# Antibody substitutions against a DUF4156 domain-containing protein

The binder, an antibody Fv, covers a surface of helices and loops on a DUF4156 domain-containing protein from unclassified Betaproteobacteria. Aromatic rings, prolines and aliphatic side chains share this surface with several arginines.

Target sequence: MYKVIPAVCLLLLSACAEPARTADSVRITFRSPGEFCEGTGRSIAIERYNMKSKGGALKEALERNNGVPVIDAITRAVYGSESKSETQAAAVGTKACLNYFRGR

Starting design: VH: EVQLVESGGGLVQPGGSLRLSCAASGFTVSDSPMHWVRQAPGKGLEWVARIDPDEDDTRYADSVKGRFTISADTSKNTAYLQMNSLRAEDTAVYYCARQPVHDDDTDDYKSYWGQGTLVTVSS VL: DIQMTQSPSSLSASVGDRVTITCRASQDIGVYGILGLAWYQQKPGKAPKLLIYWAANLASGVPSRFSGSGSGTDFTLTISSLQPEDFATYYCQQDIYYPWTFGQGTKVEIK

This is the structural model for those sequences.
């Protein structure tokens, strides 16, 4: 639900500085697994990578997920990878997220 | 084509045991979580159990915990529900279901259920 | 556990009527931007069939007279023009948290 916001978008007085939103929430919601995984799922992967890089334990990271299985899948993939950057961790986590919904 | 076929239902006395089978085709049971959902006569749907094949991770509804065991045998491409210490309230049609999957090519969510097998727990 | 409560429990309507079924979750299920709310149709003697996923997305092969909406705790299934083949029981289901939970069902009868 994100839009690229060029200068032409500003002339139309759109909310070019803000991501697209659903009518019922100030928070971001996603229409499909792909949008979630490339958006918030990717961001979670980076956040879990940073926790791991600071010496955080997998168990502690999983407790943050409050039992949401796809977030557990992302977290386990990041902790089990040999990622050396946020970019690598994001790719690993995004792939795990997509595979969770693909049943792979 | 994805297909799920349950078997093993029947009449059993209270306190008895029964094992349900869910034979899968068109996918490998180790590729996605498998679920059992039951429906008592004239009632709604109640989730019973799930197995996540990657870690043999299992989850159960409180109503069956300690009495039922979900498992999968990849060599037979079959999921199972072992039901012990059966009670009258376990009487239901038992469905197996594959966890819904997103198909990236069609941008669609697919849900796969078997036809159900009836378990009757009666004296 | 998240309780899902449907309303009404049953209804009777004529072909062509607009039908609305509501579903309320006992807590917010729109976490992480995931709307893990599905609607299923079940006809007598058959397994449930998925109609709507992620609150508002129409599953493939489902007629466009079906639509879903809602977020947070309150969700709605709408049939814009009821057809004879829509005689069925409808269930909402949340799949974001374990255990998965279903609403108690709404039986739709055609007059």
């Amino acid at each position: 639900m994100y839009k690229v916001i060029p200068a032409v978008c500003l002339l139309l007085l759109s909310a070019c500085a803000e991501p697209a939103r659903t009518a019922d929430s100030v928070r971001i919601t996603f229409r499909s697994p792909g949008e979630f995984c490339e958006g918030t799922g990717r961001s979670i992967a980076i956040e879990r990578y940073n926790m791991k890089s600071k010496g955080g334990a997998l168990k502690e990271a999983l407790e943050r997920n409050n039992g949401v299985p796809v977030i557990d899948a992302i977290t386990r993939a990041v902790y089990g990878s040999e990622s050396k950057s946020e970019t690598q961790a994001a790719a690993v986590g995004t792939k795990a997220c997509l595979n969770y919904f693909r049943g792979r | 084509e994805v297909q799920l076929v349950e078997s093993g239902g029947g009449l059993v006395q209270p306190g008895g045991s029964l094992r349900l089978s869910c034979a899968a085709s068109g996918f490998t049971v180790s590729d996605s979580p498998m679920h059992w959902v039951r429906q008592a006569p004239g009632k709604g749907l109640e989730w019973v159990a799930r197995i996540d094949p990657d870690e043999d991770d299992t989850r159960y509804a409180d109503s069956v915990k300690g009495r039922f065991t979900i498992s999968a045998d990849t060599s037979k491409n079959t999921a199972y529900l072992q039901m012990n210490s059966l009670r009258a309230e376990d009487t239901a049609v038992y469905y197996c279901a594959r966890q819904p999957v997103h198909d990236d090519d069609t941008d669609d969510y697919k849900s796969y259920w078997g036809q159900g097998t009836l378990v009757t727990v009666s004296s | 556990d998240i309780q899902m409560t449907q309303s009404p429990s049953s209804l009777s309507a004529s072909v062509g009527d607009r039908v609305t079924i509501t579903c309320r979750a006992s807590q917010d299920i729109g976490v992480y931007g995931i709307l893990g709310l599905a609607w299923y149709q079940q006809k007598p003697g058959k397994a449930p069939k998925l109609l709507i996923y992620w609150a508002a997305n129409l599953a493939s092969g489902v007629p466009s007279r079906f639509s879903g909406s809602g977020s947070g705790t309150d969700f709605t299934l709408t049939i814009s023009s009821l057809q004879p083949e829509d005689f069925a029981t409808y269930y909402c289901q949340q799949d974001i948290y374990y255990p998965w939970t279903f609403g108690q069902g709404t039986k739709v009868e055609i007059k």

All structures and outcomes here are computed rather than measured, so each effect on binding is a prediction. H: and L: mark the binder's heavy and light chains, target residues have no prefix, and numbering is sequential along each chain. Each variant is built on the parent, the best design so far.

Initially, the heavy chain meets P33 and the target's C-terminal stretch, Y100 to R104. The light chain reaches R27, F30 to P33, F36, I44, F101 and the patch around V68.

## L:I34P

What L:I34P does to predicted binding is weaken it greatly. The CDR-L1 isoleucine rests against F36, whereas the variant cannot be placed reliably on the target. Proline may disturb the loop as it sits in this parent, but there are no contacts to confirm that.

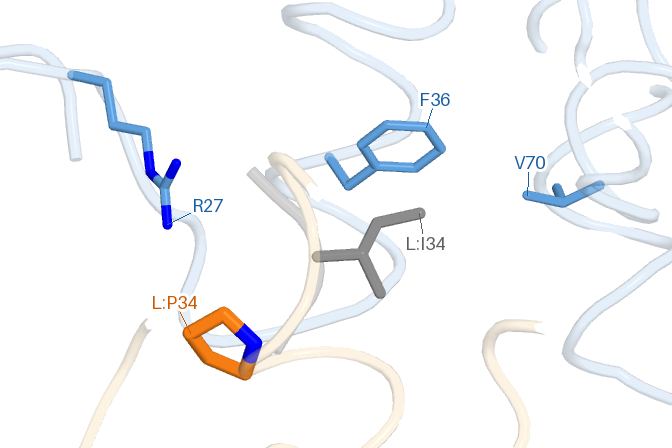
L:I34P laid onto the parent's pose, with the old side chain gray, the new one orange and target residues R27, F36 and V70 blue. Throughout, dashed lines are the polar contacts of just the one model drawn; only those that persist from model to model count as bonds in the text.

## L:G33P and L:I34K

With L:G33P and L:I34K, modeled binding deteriorates sharply relative to the parent. In the parent's CDR-L1, the glycine shares a backbone hydrogen bond with F30 and the isoleucine touches F36; the variant has no dependable placement. Proline restricts the backbone and lacks an amide hydrogen, which may matter, but the substitutions are not separated. Neither is kept.

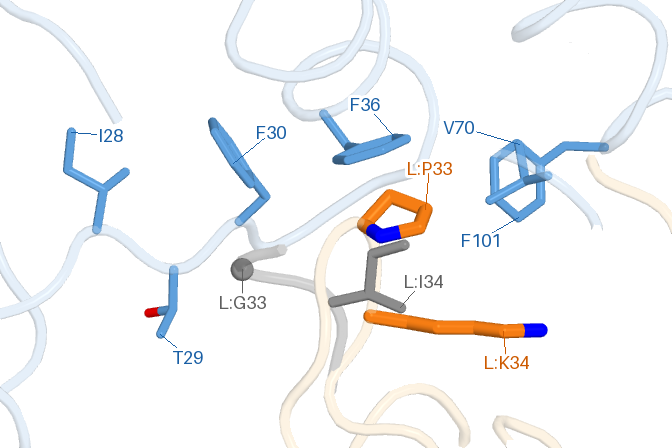
L:G33P and L:I34K laid onto the parent's pose near I28, T29, F30 and F36.

## L:N57L

L:N57L against the target is predicted to be favorable. In CDR-L2, a hydrogen bond to the R31 backbone gives way to leucine packing against that residue, plausibly along its aliphatic stem. The pose shifts, losing the L:D28 salt bridge to R27, the L:G33 bond to F30 and the H:S32 contact with G103, so the gain may not be purely local. This variant becomes the parent.

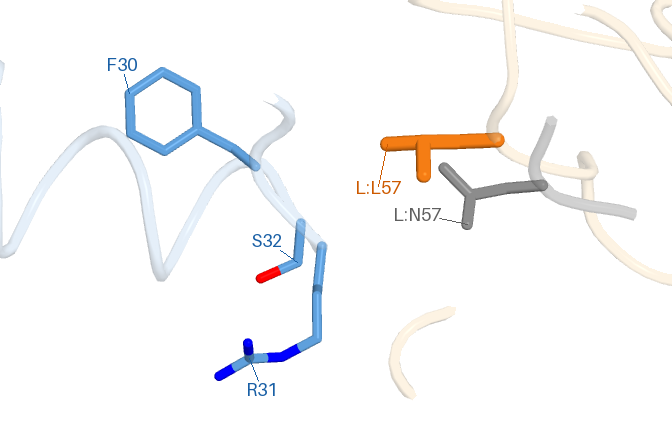
L:N57L beside F30, R31 and S32.

## L:Y32W

L:Y32W leaves predicted binding about as it is. Either ring at this CDR-L1 position lies against I44, V68 and I71, suggesting that tyrosine already covers the hydrophobic patch adequately. New contacts of H:D31 with R104 and L:S69 with V26 bring no clear benefit, and tyrosine stays.

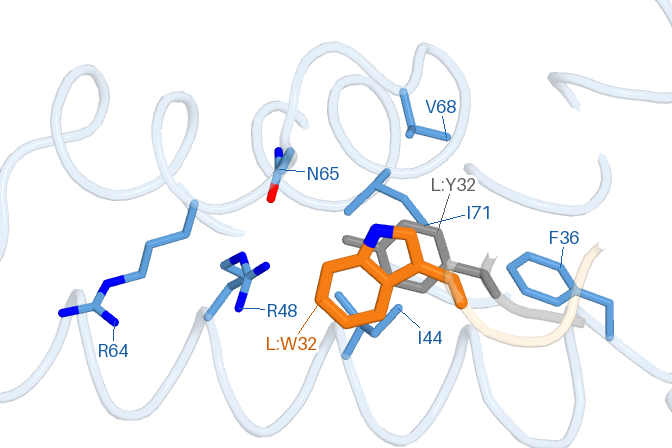
L:Y32W among F36, I44, V68 and I71.

## H:H102Y

For H:H102Y, computed binding deteriorates relative to the parent. This CDR-H3 residue keeps its P33 contact and backbone hydrogen bond with F101, but its packing moves from F101 to S32. The pose shifts and L:W54 loses P33. Accommodating the hydroxyl-bearing ring may cost neighboring contacts, and the substitution is dropped.

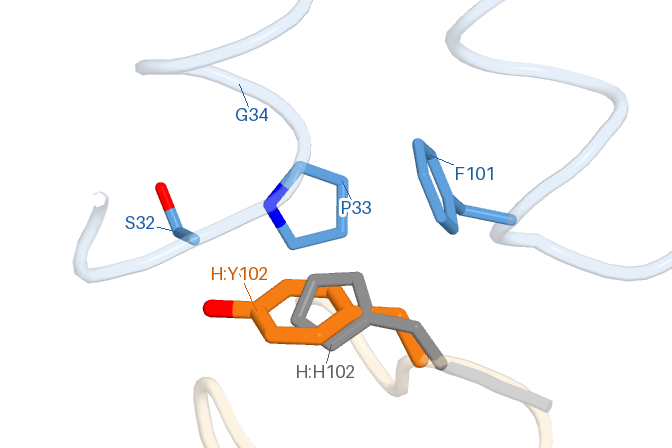
H:H102Y near S32, P33, G34 and F101.

## H:Y109W

The modeled effect of H:Y109W is favorable. Tyrosine in CDR-H3 touches P33, while tryptophan spans both P33 and F101, probably helped by its broader nonpolar face. As the pose shifts, H:R98 gains a hydrogen bond to the G103 backbone, H:H102 loses its packing with F101 and L:W54 loses F36. The substitution is carried forward.

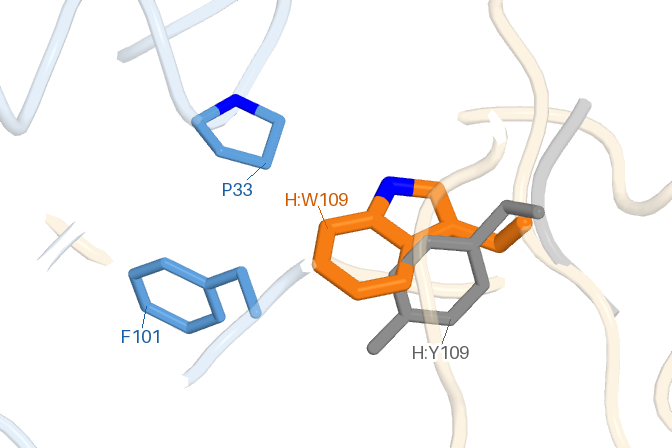
H:Y109W with P33 and F101, the old binder laid onto the new pose.

## H:H102F and L:I34K

What H:H102F and L:I34K together do to predicted binding is strengthen it. Phenylalanine preserves the P33 contact and the backbone bond to F101. Lysine gives up isoleucine's contact with F36 and only grazes I28 and T29. In the shifted pose, L:L35 settles against F30 and F36, perhaps taking over the hydrophobic role, and H:D104 gains a salt bridge to R104. Neither substitution can be credited alone, and both enter the parent.

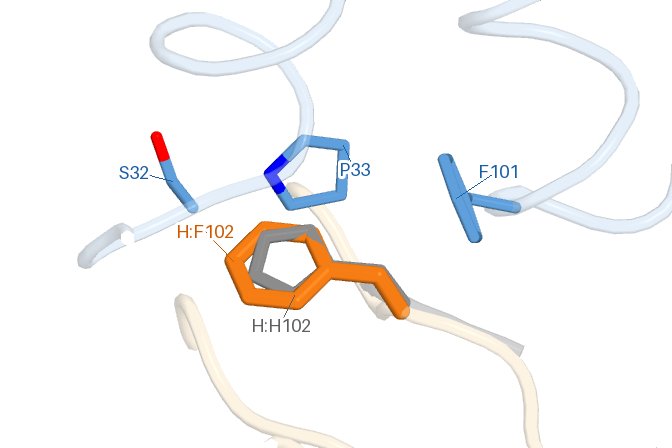
H:H102F beside S32, P33 and F101.

## L:V31P

With L:V31P, expected binding falls far below the parent's. The CDR-L1 valine only brushes F30, and proline makes no consistent target contact. L:L35 also loses F30, which suggests that the damage comes through loop shape more than through the valine's own faint contact. Valine stays.

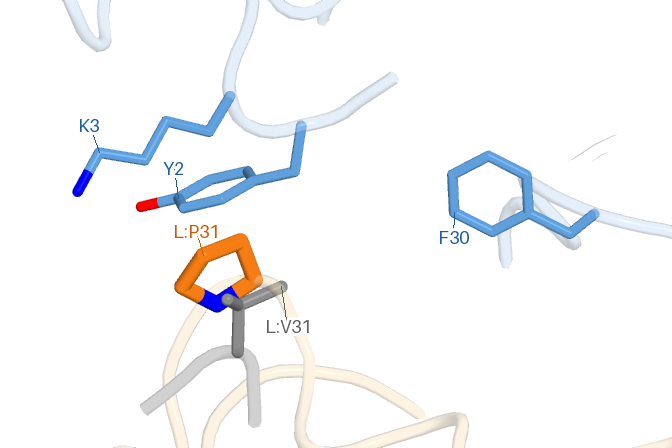
L:V31P with Y2, K3 and F30.

## H:Q99D

H:Q99D has no clear effect on computed binding. The CDR-H3 glutamine hydrogen-bonds to Y100, which the shorter aspartate scarcely reaches, and H:R98 loses its bond to G103. Gains elsewhere may compensate: H:R50 bonds to Y100, H:R59 forms a salt bridge with D72 and L:Y98 meets G67. The parent stands.

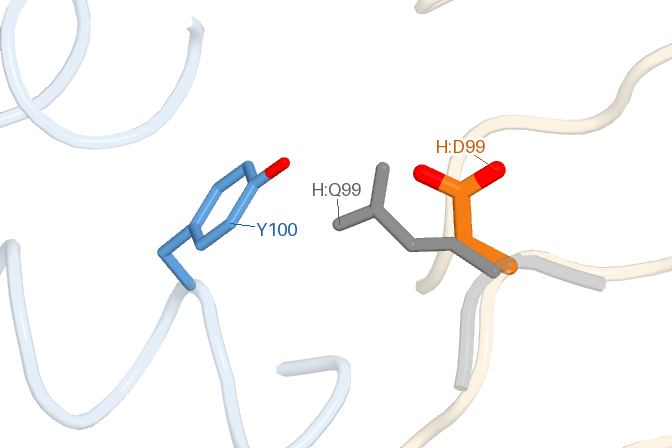
H:Q99D next to Y100.

## L:P99R

L:P99R strengthens predicted binding. Neither residue at this CDR-L3 position holds a stable target contact, so direct contacts do not explain the result. Replacing proline may let nearby loops adjust: H:P33 now rests against Y100, H:R50 hydrogen-bonds to it, and L:K34 gains a backbone bond with I28. Meanwhile H:Q99 loses its bond to Y100 and H:E55 parts from R76. The arginine joins the parent.

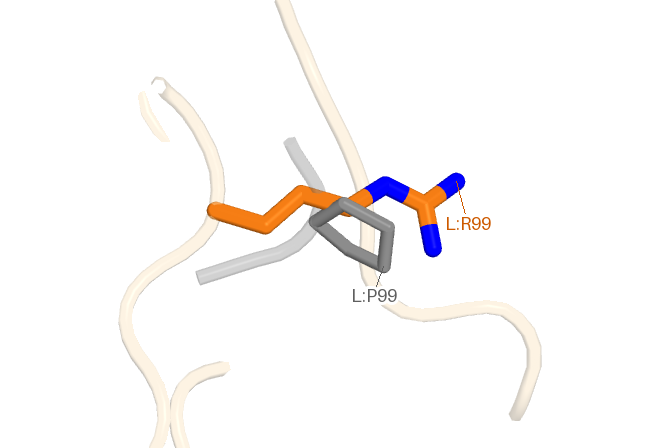
L:P99R, with no target residue close enough to draw.

## L:K34Y

For L:K34Y, modeled binding persists essentially unchanged. Lysine's backbone bond with I28 and hydrogen bond to T29 are exchanged for ring packing among F30, F36, V70 and F101. The pose shifts, H:F102 reaches S32 and L:Y32 bonds to the N65 backbone, but L:L35 loses F36. The trade appears roughly even, and lysine stays.

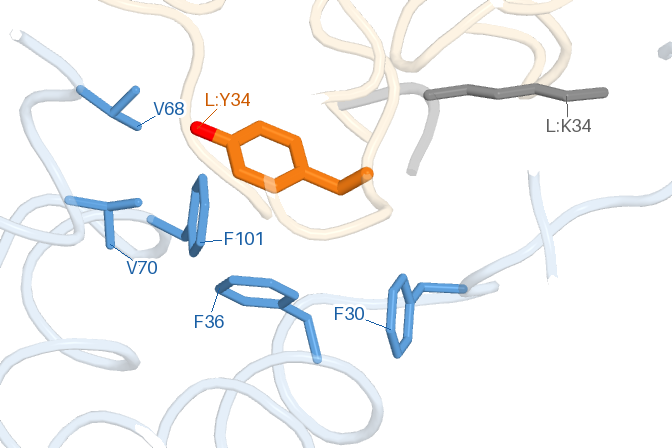
L:K34Y among F30, F36, V70 and F101, the old binder laid onto the new pose.

## L:Y97S

L:Y97S against the target is predicted to be about neutral. The CDR-L3 tyrosine leans on V68, whereas serine only skims G67 and P69, and L:K34 loses its backbone bond with I28. This ring seems dispensable, perhaps because L:Y32 and L:I96 also cover V68. The parent is retained.

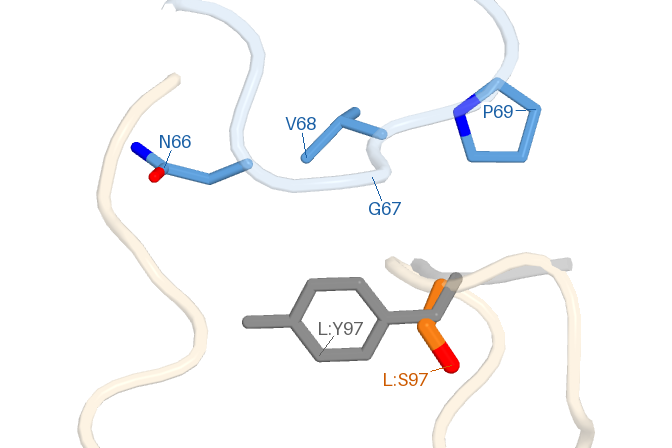
L:Y97S beside N66, G67, V68 and P69.

## H:V101Y

What H:V101Y does to computed binding is leave it much the same. Both side chains lie against R102 from CDR-H3, while H:P33 loses Y100 in the variant. The larger ring finds no new partner, so extra bulk appears to offer little. Valine is kept.

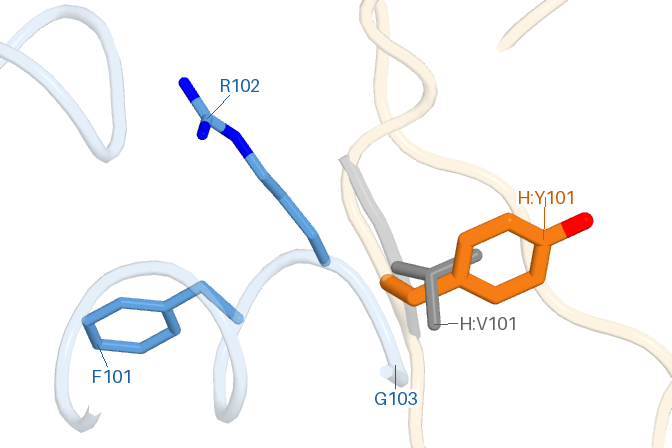
H:V101Y near F101, R102 and G103.

## H:D104E

With H:D104E, expected binding holds roughly level with the parent's. Glutamate reproduces the CDR-H3 aspartate's packing with R102 and its salt bridges to R102 and R104. These flexible arginines can probably accommodate either length of acidic side chain. Aspartate stays.

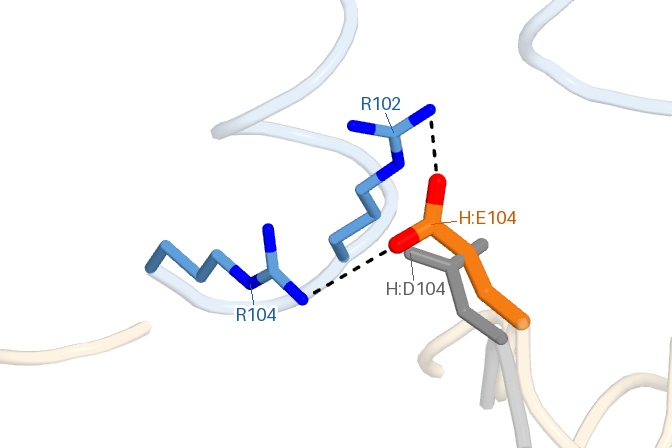
H:D104E with R102 and R104.

## L:W54L

The predicted effect of L:W54L is unfavorable. In this parent, the CDR-L2 tryptophan spreads across F30, S32, P33, F36 and F101, while leucine retains only F30. L:K34 also loses its bond to T29, and L:I96 loses V68. Hydrophobicity alone seems insufficient without the indole's breadth, and tryptophan remains.

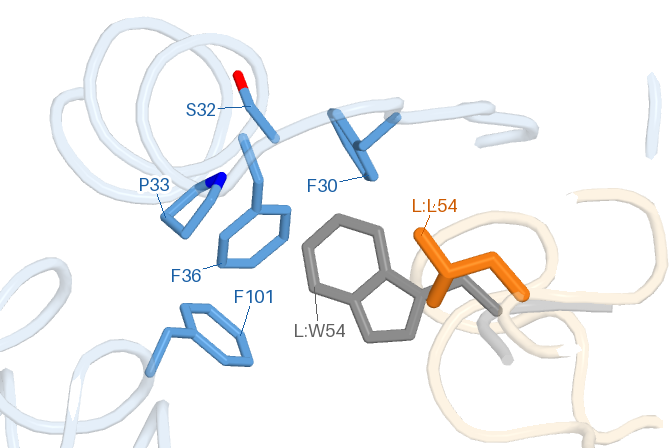
L:W54L among F30, S32, P33, F36 and F101.

## L:K34P

L:K34P leaves modeled binding about where it is. Proline gives up the hydrogen bonds to I28 and T29 and just grazes I28, while H:P33 loses Y100 and L:I96 loses V68. The contacts do not explain why this costs so little. Proline here is very damaging in the starting design, so tolerance apparently depends on the surrounding sequence and pose. Lysine is retained.

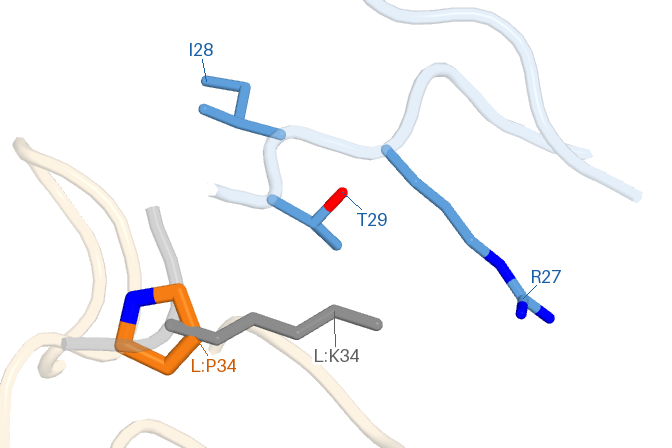
L:K34P beside R27, I28 and T29.

## L:A56L

L:A56L has no appreciable effect on predicted binding. In CDR-L2, leucine turns alanine's glancing contact with T29 into fuller packing. Covering this small polar residue may offer little hydrophobic reward, and the substitution is not adopted.

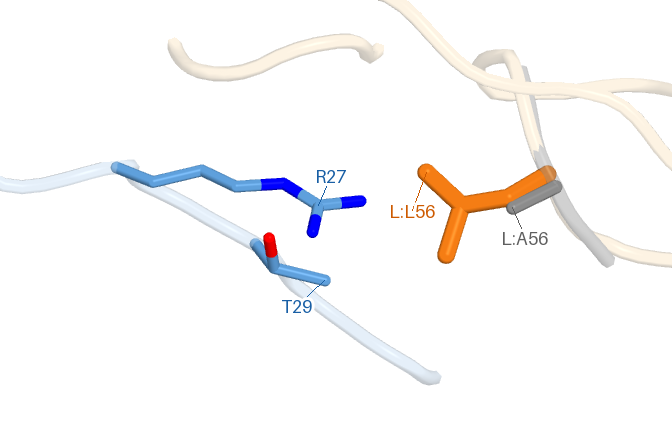
L:A56L near R27 and T29.

## The resulting design

The best design carries L:N57L, H:Y109W, H:H102F, L:I34K and L:P99R, and its predicted binding is far better than the starting design's.

Final design: VH: EVQLVESGGGLVQPGGSLRLSCAASGFTVSDSPMHWVRQAPGKGLEWVARIDPDEDDTRYADSVKGRFTISADTSKNTAYLQMNSLRAEDTAVYYCARQPVFDDDTDDWKSYWGQGTLVTVSS VL: DIQMTQSPSSLSASVGDRVTITCRASQDIGVYGKLGLAWYQQKPGKAPKLLIYWAALLASGVPSRFSGSGSGTDFTLTISSLQPEDFATYYCQQDIYYRWTFGQGTKVEIK

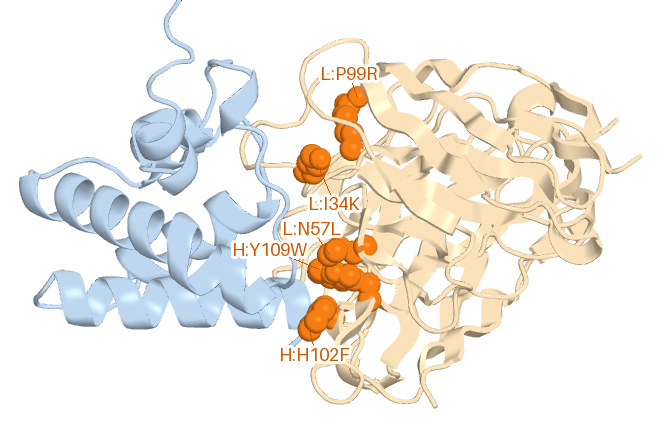
The final complex, with the target pale blue, the binder pale orange and side chains that differ from the start as orange spheres.

## What this target wants from a binder

The predictions favor broad aromatic side chains over P33 and F101. Tryptophan does better than tyrosine at H:109 and better than leucine at L:54, where it also covers F30 and F36. At L:57, leucine against R31 is preferred to asparagine. H:102 supplies a ring against P33 and a backbone bond to F101, with phenylalanine favored in combination with L:K34.

Around this core, the modeled interface places an acidic H:104 against R102 and R104, and an aromatic L:32 over I44, V68 and I71. Aspartate or glutamate serves at the former and tyrosine or tryptophan at the latter, though other chemistries are untested. H:P33 and H:R50 engage Y100, and L:Y98 bonds to D72. Arginine is favored over proline at L:99, apparently indirectly.

The predictions argue against leucine at L:54, tyrosine at H:102 and proline at L:31, and they give no clear reward for added bulk at H:101 or L:56. Other CDR-L1 prolines call for caution: L:34 accepts lysine, tyrosine or proline in the final background, yet proline there is strongly disfavored in the starting one.